User: The target is a bacterial short-chain dehydrogenase: MEVDVKGKVVLVTGGGSGLGEATARAFGRAGCAVAVVDVRASAAERVSKELAAENIESLPLQCDVSDADGVFETVAAVIERFGRIDVIVNNAAVDHTVSVDEMTIEQWDQVIAVNLRGPFLLTKAALPTMRQQQYGHIINIASTAATRAWANASAYHATKWGIVGFGRALGVEGRPDNIRVTTIIPGGMRTHFFDRFEAQGIPMPDMEKLQDPANVAETMLFAVRMPLQSALQEVIVTPLNETSWP

The starting design is a 69-residue minibinder: SVESVSVIVRPHPDPSSGKLDVVIRTDLQNIEFTAKDREQAEAVLKVFANQYGVTLEITDNGEFKLKPN

Predicted complex (target, then binder):
């Protein structure tokens, strides 16, 4: 009835910190092998070493998800090491907190390339193997930026709305091959995402309104455990004290 | 472990869809999704209950309830 996640191979982008790290741990502790993918080699290696100390099989990989060749090589390395790829968590993301008027074209392009193009590249790289397996699960990390709006985040909003749309389309295409797509829509999380706010002189969020990323990671595990014929398509996960939803 | 939990299951705003909106509230977070029908809502709540260590009850009038173990 439930999908047994033990022995599944999970690739997590942005796996070296924050929600990505929490996700790698959640799946690893549930019995998965975990590819920890991050643009920072040392961050991926640290998380992989800590997983190994818990007897969790893992593979650290350095990859910028905006680099198409790098993405294809990374997915190939996971398949070579583990013989399969079952779950992709598209979590890597960037933002620039700046108005449309002040945002550079390069800042805009970077946000699109990482947050939207990256998930497409990872999906494209994994799909042939998932089709052969007749099993796959793509998890896209959106944001409440995909459901509401605030200033100085236009590129981020565009990508988070776009990833919801991409996930819906992919879910239709993947259904014949038992490839499920889940979009997680989290509210604010206690992560390093906000560290740049202080450096830029931007007001920090109220920490009491932020949720533990480990709790968000558990909803991903929950989504994968759904019976194969059920697809949990879009899940909104907000702090208990969230007042802005919807 | 979860110390408090509740669930609300209500019709989706599109009445022609037959879908259900499910809201799970715990002491830590809100979890919300749309189920295509009652059968899917029940299946999801069973997986949730098993993973989070809570009890799913179905009342005499067919309502779903979650409570801590």
């Amino acid at each position: 009835m439930e999908v047994d996640v033990k022995g599944k191979v999970v690739l997590v982008t942005g796996g070296g910190s924050g929600l990505g790290e929490a996700t790698a741990r959640a799946f690893g502790r549930a019995g998965c092998a975990v590819a920890v993918v991050d643009v920072r080699a040392s961050a991926a290696e640290r998380v992989s070493k800590e997983l190994a100390a818990e007897n969790i099989e893992s593979l650290p990989l350095q990859c910028d998800v905006s680099d198409a060749d790098g993405v294809f090589e990374t997915v190939a390395a996971v398949i070579e090491r583990f013989g399969r790829i079952d779950v992709i968590v598209n979590n890597a993301a960037v933002d620039h907190t700046v108005s449309v008027d002040e945002m550079t074209i390069e800042q805009w392009d970077q946000v699109i390339a990482v947050n939207l193009r990256g998930p497409f590249l990872l999906t494209k790289a994994a799909l042939p193997t998932m089709r052969q397996q007749q099993y796959g699960h793509i998890i896209n990390i959106a944001s409440t930026a995909a459901t509401r709006a605030w200033a100085n985040a236009s590129a981020y909003h565009a990508t988070k709305w776009g990833i919801v749309g991409f996930g819906r389309a992919l879910g239709v295409e993947g259904r014949p091959d038992n490839i499920r797509v889940t979009t997680i829509i989290p509210g604010g999380m206690r992560t390093h995402f906000f560290d740049r706010f202080e450096a830029q002189g931007i007001p920090m969020p109220d920490m009491e309104k932020l949720q533990d990323p480990a709790n968000v990671a558990e909803t991903m595990l929950f989504a994968v455990r759904m019976p194969l014929q059920s697809a949990l398509q879009e899940v909104i996960v907000t702090p208990l004290n969230e007042t802005s939803w919807p | 472990s979860v110390e408090s939990v509740s669930v609300i299951v209500r019709p989706h705003p599109d009445p022609s869809s037959g879908k259900l909106d499910v809201v799970i509230r715990t002491d830590l977070q809100n979890i919300e999704f749309t189920a295509k029908d009652r059968e899917q809502a029940e299946a999801v709540l069973k997986v949730f209950a098993n993973q989070y260590g809570v009890t799913l009850e179905i009342t005499d009038n067919g309502e779903f309830k979650l409570k801590p173990n």

How does it sit on the target?

Advisor: All structures and outcomes here are computed predictions, and none comes from an experiment. The binder's third strand pairs with a target strand, Asn30 and Glu32 making backbone hydrogen bonds to target Thr238 and Ile236. On the binder's first helix, Val44 and Val47 lie against target Phe222 and Met226, while Gln51 hydrogen-bonds to a target helix. Binder loop residues Leu28 and Gln29 rest on target Asn215.

User: What happens when the binder takes D27V and Q51K?

Advisor: Computed binding goes down sharply. Binder Asp27 only grazes target Leu240, but Gln51 hydrogen-bonds to the target's Glu218 and Arg225 side chains and its backbone at Glu218 and Phe222. The mutant cannot be placed reliably. Lysine may suit this spot poorly, bringing positive charge near Arg225, though the two swaps are not separated.

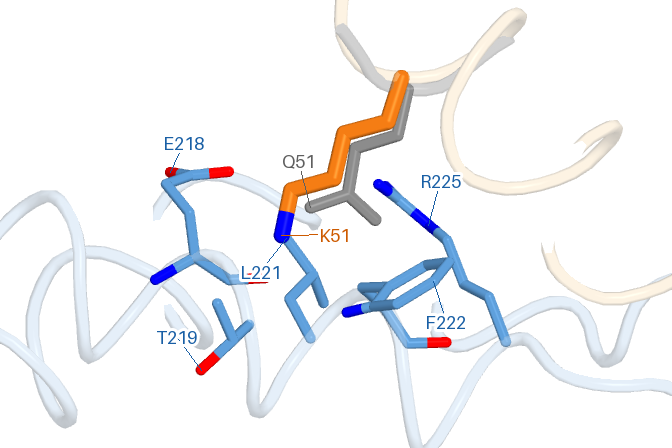
Q51K overlaid on the earlier pose, with the old side chain gray, the new one orange, and target residues including Glu218, Phe222 and Arg225 blue. Dashes in these pictures mark polar contacts in a single prediction; some don't hold up in repeat predictions, and the text doesn't count them.

User: How about A43V with N61D?

Advisor: This mutant is a better predicted binder, and both swaps carry forward. On the binder helix, Ala43 hardly reaches target Met226, whereas valine sits against target Pro227. Binder Gln29 also gains contact with target Val237. Loop position 61 has no lasting target contact either way, so the added nonpolar bulk at 43 is the likelier cause, though unproven.

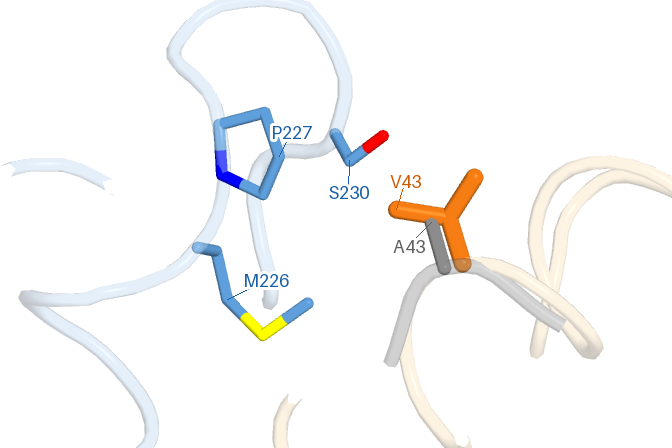
A43V beside target Met226, Pro227 and Ser230.

User: And Q29M with Q51L?

Advisor: It is a much poorer predicted binder than the best design so far. Binder Gln29 hydrogen-bonds to target Gln211, and Gln51 to the target helix. Neither nonpolar replacement can make those bonds, which may be why the mutant has no dependable placement.

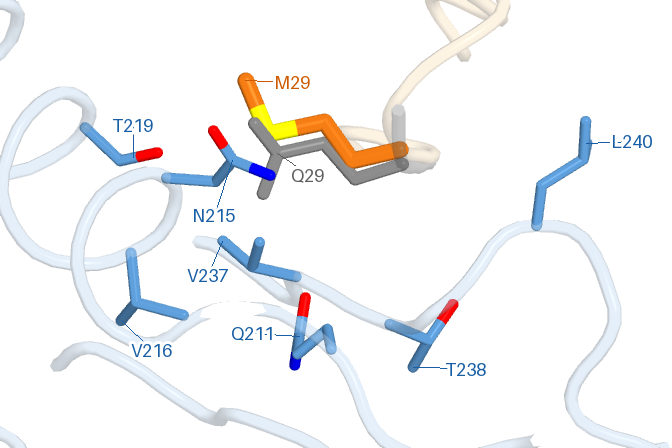
Q29M near target Gln211, Asn215 and Val237.

User: What do N30S and Q51V do?

Advisor: Predicted binding drops steeply, and the binder's position becomes uncertain. Binder Asn30 hydrogen-bonds to target Thr238 and the Pro239 backbone. Serine has less reach, and valine lacks the amide of binder Gln51, so either loss could contribute.

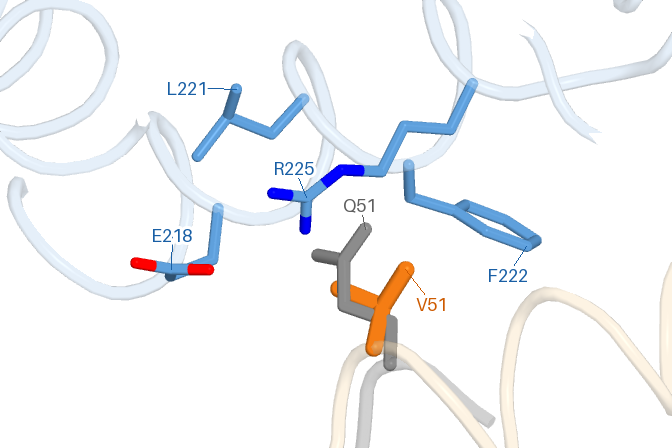
Q51V among target Glu218, Leu221, Phe222 and Arg225.

User: What about Q29M with N50D?

Advisor: Computed binding goes down. Binder Met29 keeps target Asn215 but loses Gln211 and Val237. Binder Asn50 hydrogen-bonds to target Glu2, whereas aspartate puts a like charge beside it while forming a salt bridge with target Arg225. Binder Phe33 also loses target Val235. The new bridge apparently cannot offset these costs.

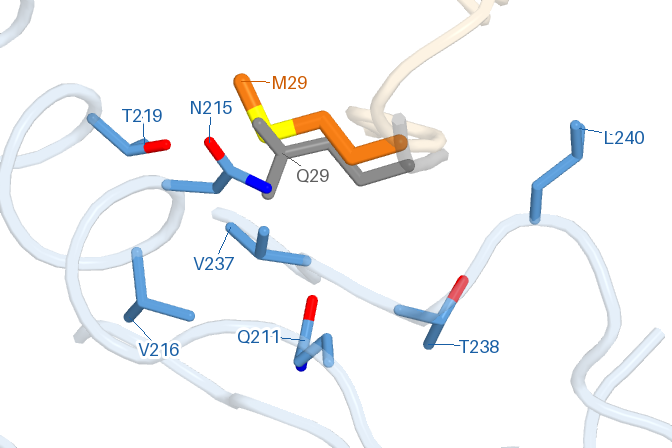
Q29M with target Gln211, Asn215 and Val237.

User: And F33Y with V43R?

Advisor: The mutant is a far poorer predicted binder, with no trustworthy pose. Beforehand, binder Phe33 lies against target Leu232 and Val235, and binder Val43 against target Pro227. Those partners are nonpolar, so a hydroxyl or a long charged side chain may be hard to accommodate.

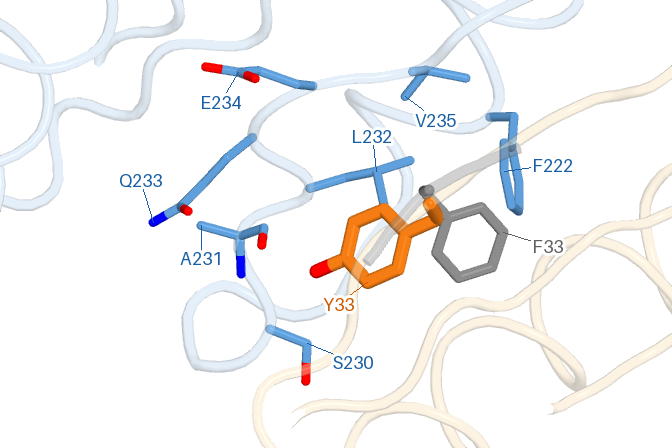
F33Y overlaid on the earlier pose, near target Phe222, Leu232 and Val235.

User: What does V47W do alone?

Advisor: It sends computed binding far down. Binder Val47 nestles among target Glu2, Phe222, Arg225 and Met226. With tryptophan there is no reliable arrangement, probably because its double ring is too large for that space.

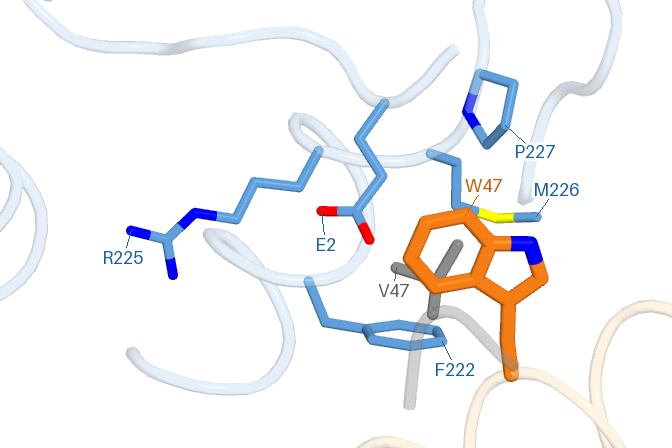
V47W among target Glu2, Phe222, Arg225 and Met226.

User: How do V43S and F48V fare?

Advisor: Together they make a much poorer predicted binder, whose placement is unclear. Binder Val43 meets target Pro227, and binder Phe48 meets target Phe222. Both swaps shrink the helix's nonpolar face, which plausibly loosens its fit.

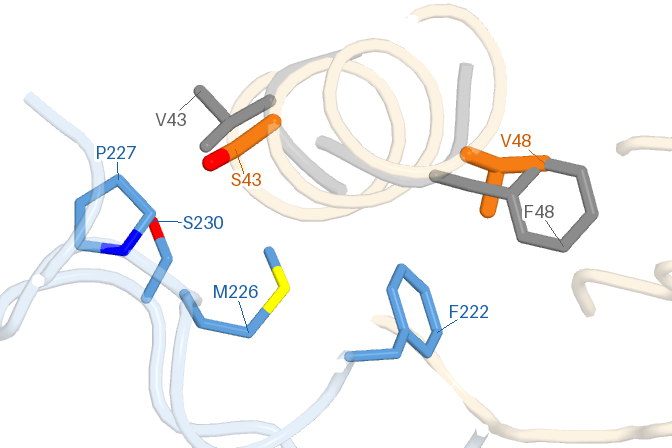
V43S and F48V overlaid on the earlier pose, by target Phe222, Met226 and Pro227.

User: What about Q29D and N30D?

Advisor: Computed binding falls a long way, leaving no credible pose. These binder amides hydrogen-bond to target Gln211, Thr238 and the Pro239 backbone. Aspartate side chains normally cannot donate hydrogen bonds, and two neighbouring negative charges may be costly to bury.

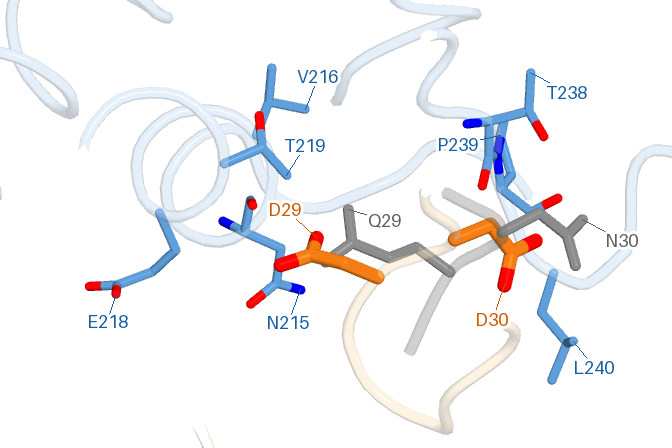
Q29D and N30D overlaid on the earlier pose, near target Asn215, Thr238 and Pro239.

User: And F48I alone?

Advisor: This is a far poorer predicted binder. The ring of binder Phe48 rests against target Phe222, and with isoleucine the binder cannot be positioned with confidence. Since isoleucine is also hydrophobic, the ring's shape or reach seems to matter.

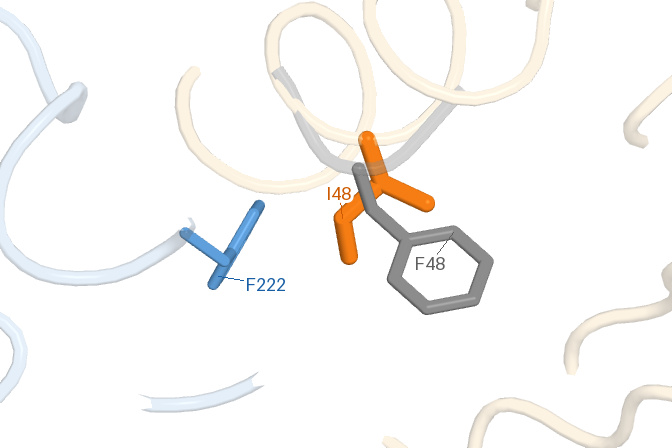
F48I next to target Phe222.

User: What does V44S do?

Advisor: Computed binding goes up sharply, and the swap joins A43V and N61D in the best design so far. Binder Val44 touches target Phe222 and Met226, while serine keeps only Met226. The contacts alone do not explain the gain, though branched valine may sit awkwardly against Phe222.

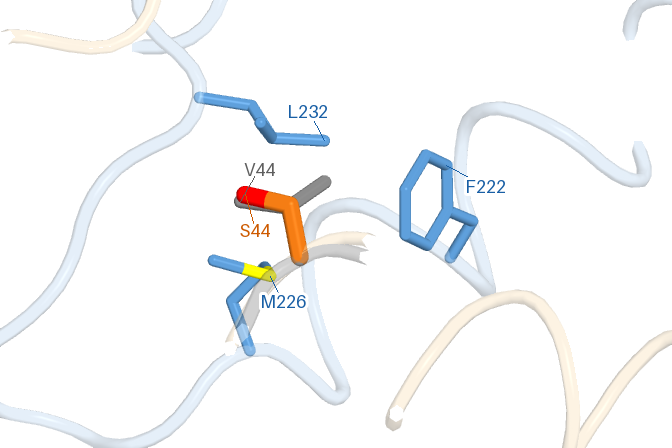
V44S beside target Phe222, Met226 and Leu232.

User: How about Q40G with F48V?

Advisor: Predicted binding goes down heavily, and the pose becomes unreliable. Binder Gln40 only brushes target Ser230 and Ala231, but glycine could destabilize the binder helix. Valine at 48 removes the ring that meets target Phe222, a likely cost given F48I.

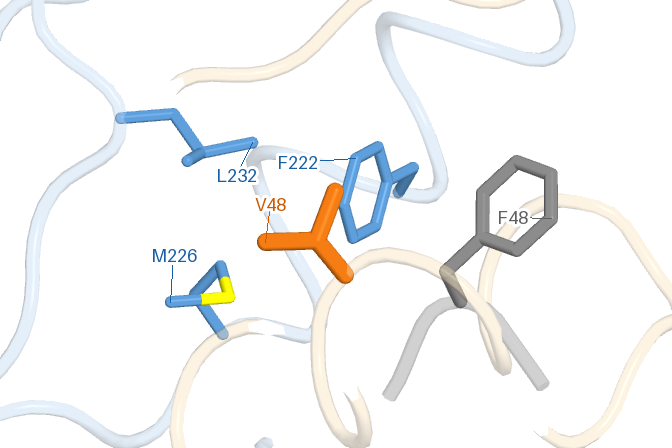
F48V overlaid on the earlier pose, with target Phe222, Met226 and Leu232.

User: And L28K with S44V?

Advisor: The pair gives a much poorer predicted binder. Binder Leu28 leans on target Asn215, whereas lysine merely skims Asn215 and Leu240. Binder Val44 adds target Phe222 and Leu232 to serine's contact with Met226. The result fits valine being unfavorable there, though the lysine may share responsibility.

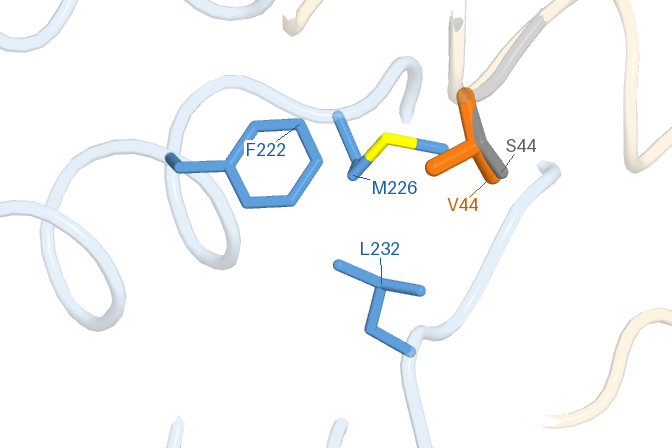
S44V near target Phe222, Met226 and Leu232.

User: What about E3K with S44F?

Advisor: Computed binding goes up, making this the best design so far, with both swaps kept. Binder loop position 3 has no persistent target contact before or after. Binder Phe44 retains target Met226 and reaches Ala231 and Leu232, without valine's contact to Phe222. Covering that nonpolar patch may help, though a contribution from E3K cannot be excluded.

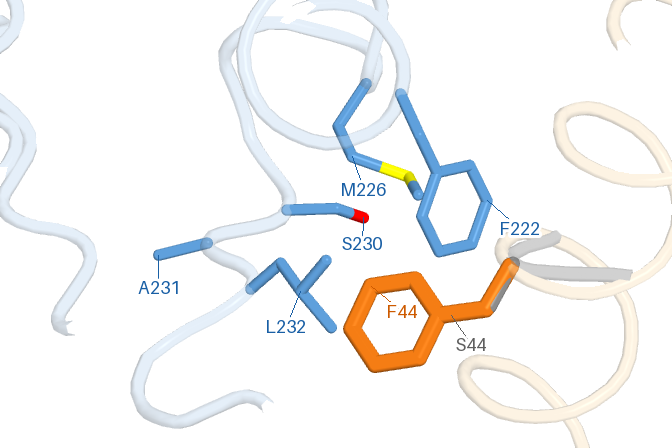
S44F among target Phe222, Met226, Ala231 and Leu232.

User: What do N30S and F48Y do?

Advisor: Predicted binding is essentially unchanged, and neither swap is kept. Binder Tyr48 still meets target Phe222, suggesting that another aromatic ring can serve. Binder Ser30 preserves the backbone pairing with target Thr238 but loses hydrogen bonds to the Pro239 and Leu240 backbone. Binder Gln29 also loses target Gln211 and Val237. The contacts leave open why these losses cost so little.

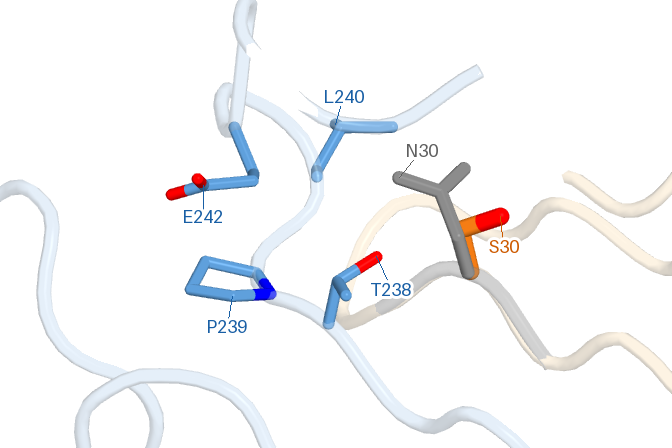
N30S beside target Thr238, Pro239 and Leu240.

User: And Q29Y with Y52N?

Advisor: Computed binding goes down greatly. Binder Tyr29 keeps target Asn215 but loses Gln211 and Val237. On the binder helix, Tyr52 lightly touches target Glu218, Thr219 and Phe222, while asparagine makes no stable contact. Binder Ile31 shifts from target Thr219 to Phe222 and Val237, and binder Leu28 leaves target Asn215, suggesting a wider disturbance of the fit.

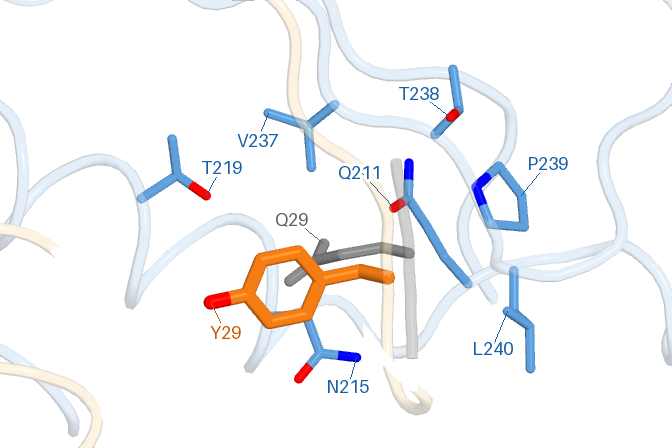
Q29Y near target Gln211, Asn215 and Val237.

User: Which design is best overall?

Advisor: The one carrying E3K, A43V, V44F and N61D relative to the start. It is a far better predicted binder than the starting design, with a confidently modelled interface.

Its sequence is: SVKSVSVIVRPHPDPSSGKLDVVIRTDLQNIEFTAKDREQAEVFLKVFANQYGVTLEITDDGEFKLKPN

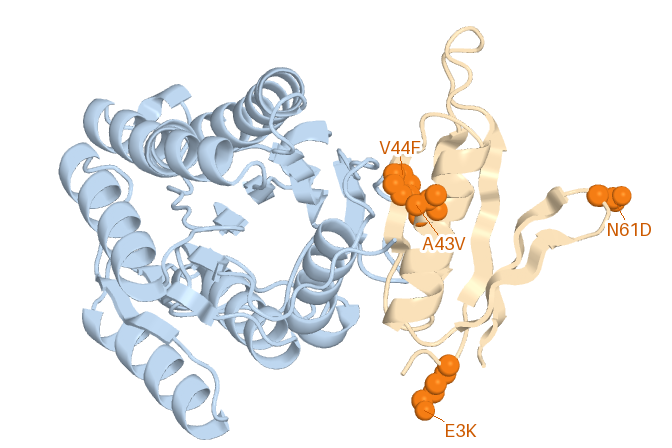
The final complex, with the target pale blue, the binder pale orange, and side chains that differ from the start as orange spheres.

User: What does this target want from a binder?

Advisor: The predictions favor a paired strand beside a closely fitted helix. On the strand, binder Asn30 and Glu32 pair with the backbone of target Thr238 and Ile236, Ile31 meets target Thr219, and Phe33 covers target Phe222, Leu232 and Val235. In the preceding loop, binder Gln29 offers an amide to target Gln211.

On the binder helix, they favor compact nonpolar side chains at 43, against target Pro227, and at 47, between target Phe222, Arg225 and Met226. Position 48 appears to need an aromatic ring against target Phe222. At 44, serine far outperforms valine, and the best design has phenylalanine reaching target Ala231 and Leu232, so shape seems to count more than size. Binder Gln51 supplies hydrogen bonds to the target helix. Every mutant replacing it or Gln29 fares worse, although always with a second swap present.

The predictions argue most directly against tryptophan at binder position 47, isoleucine at 48 and valine at 44. With less certainty, they also discourage charged or more polar groups at 33 and 43, and aspartate at 29, at 30, or at 50 beside target Glu2.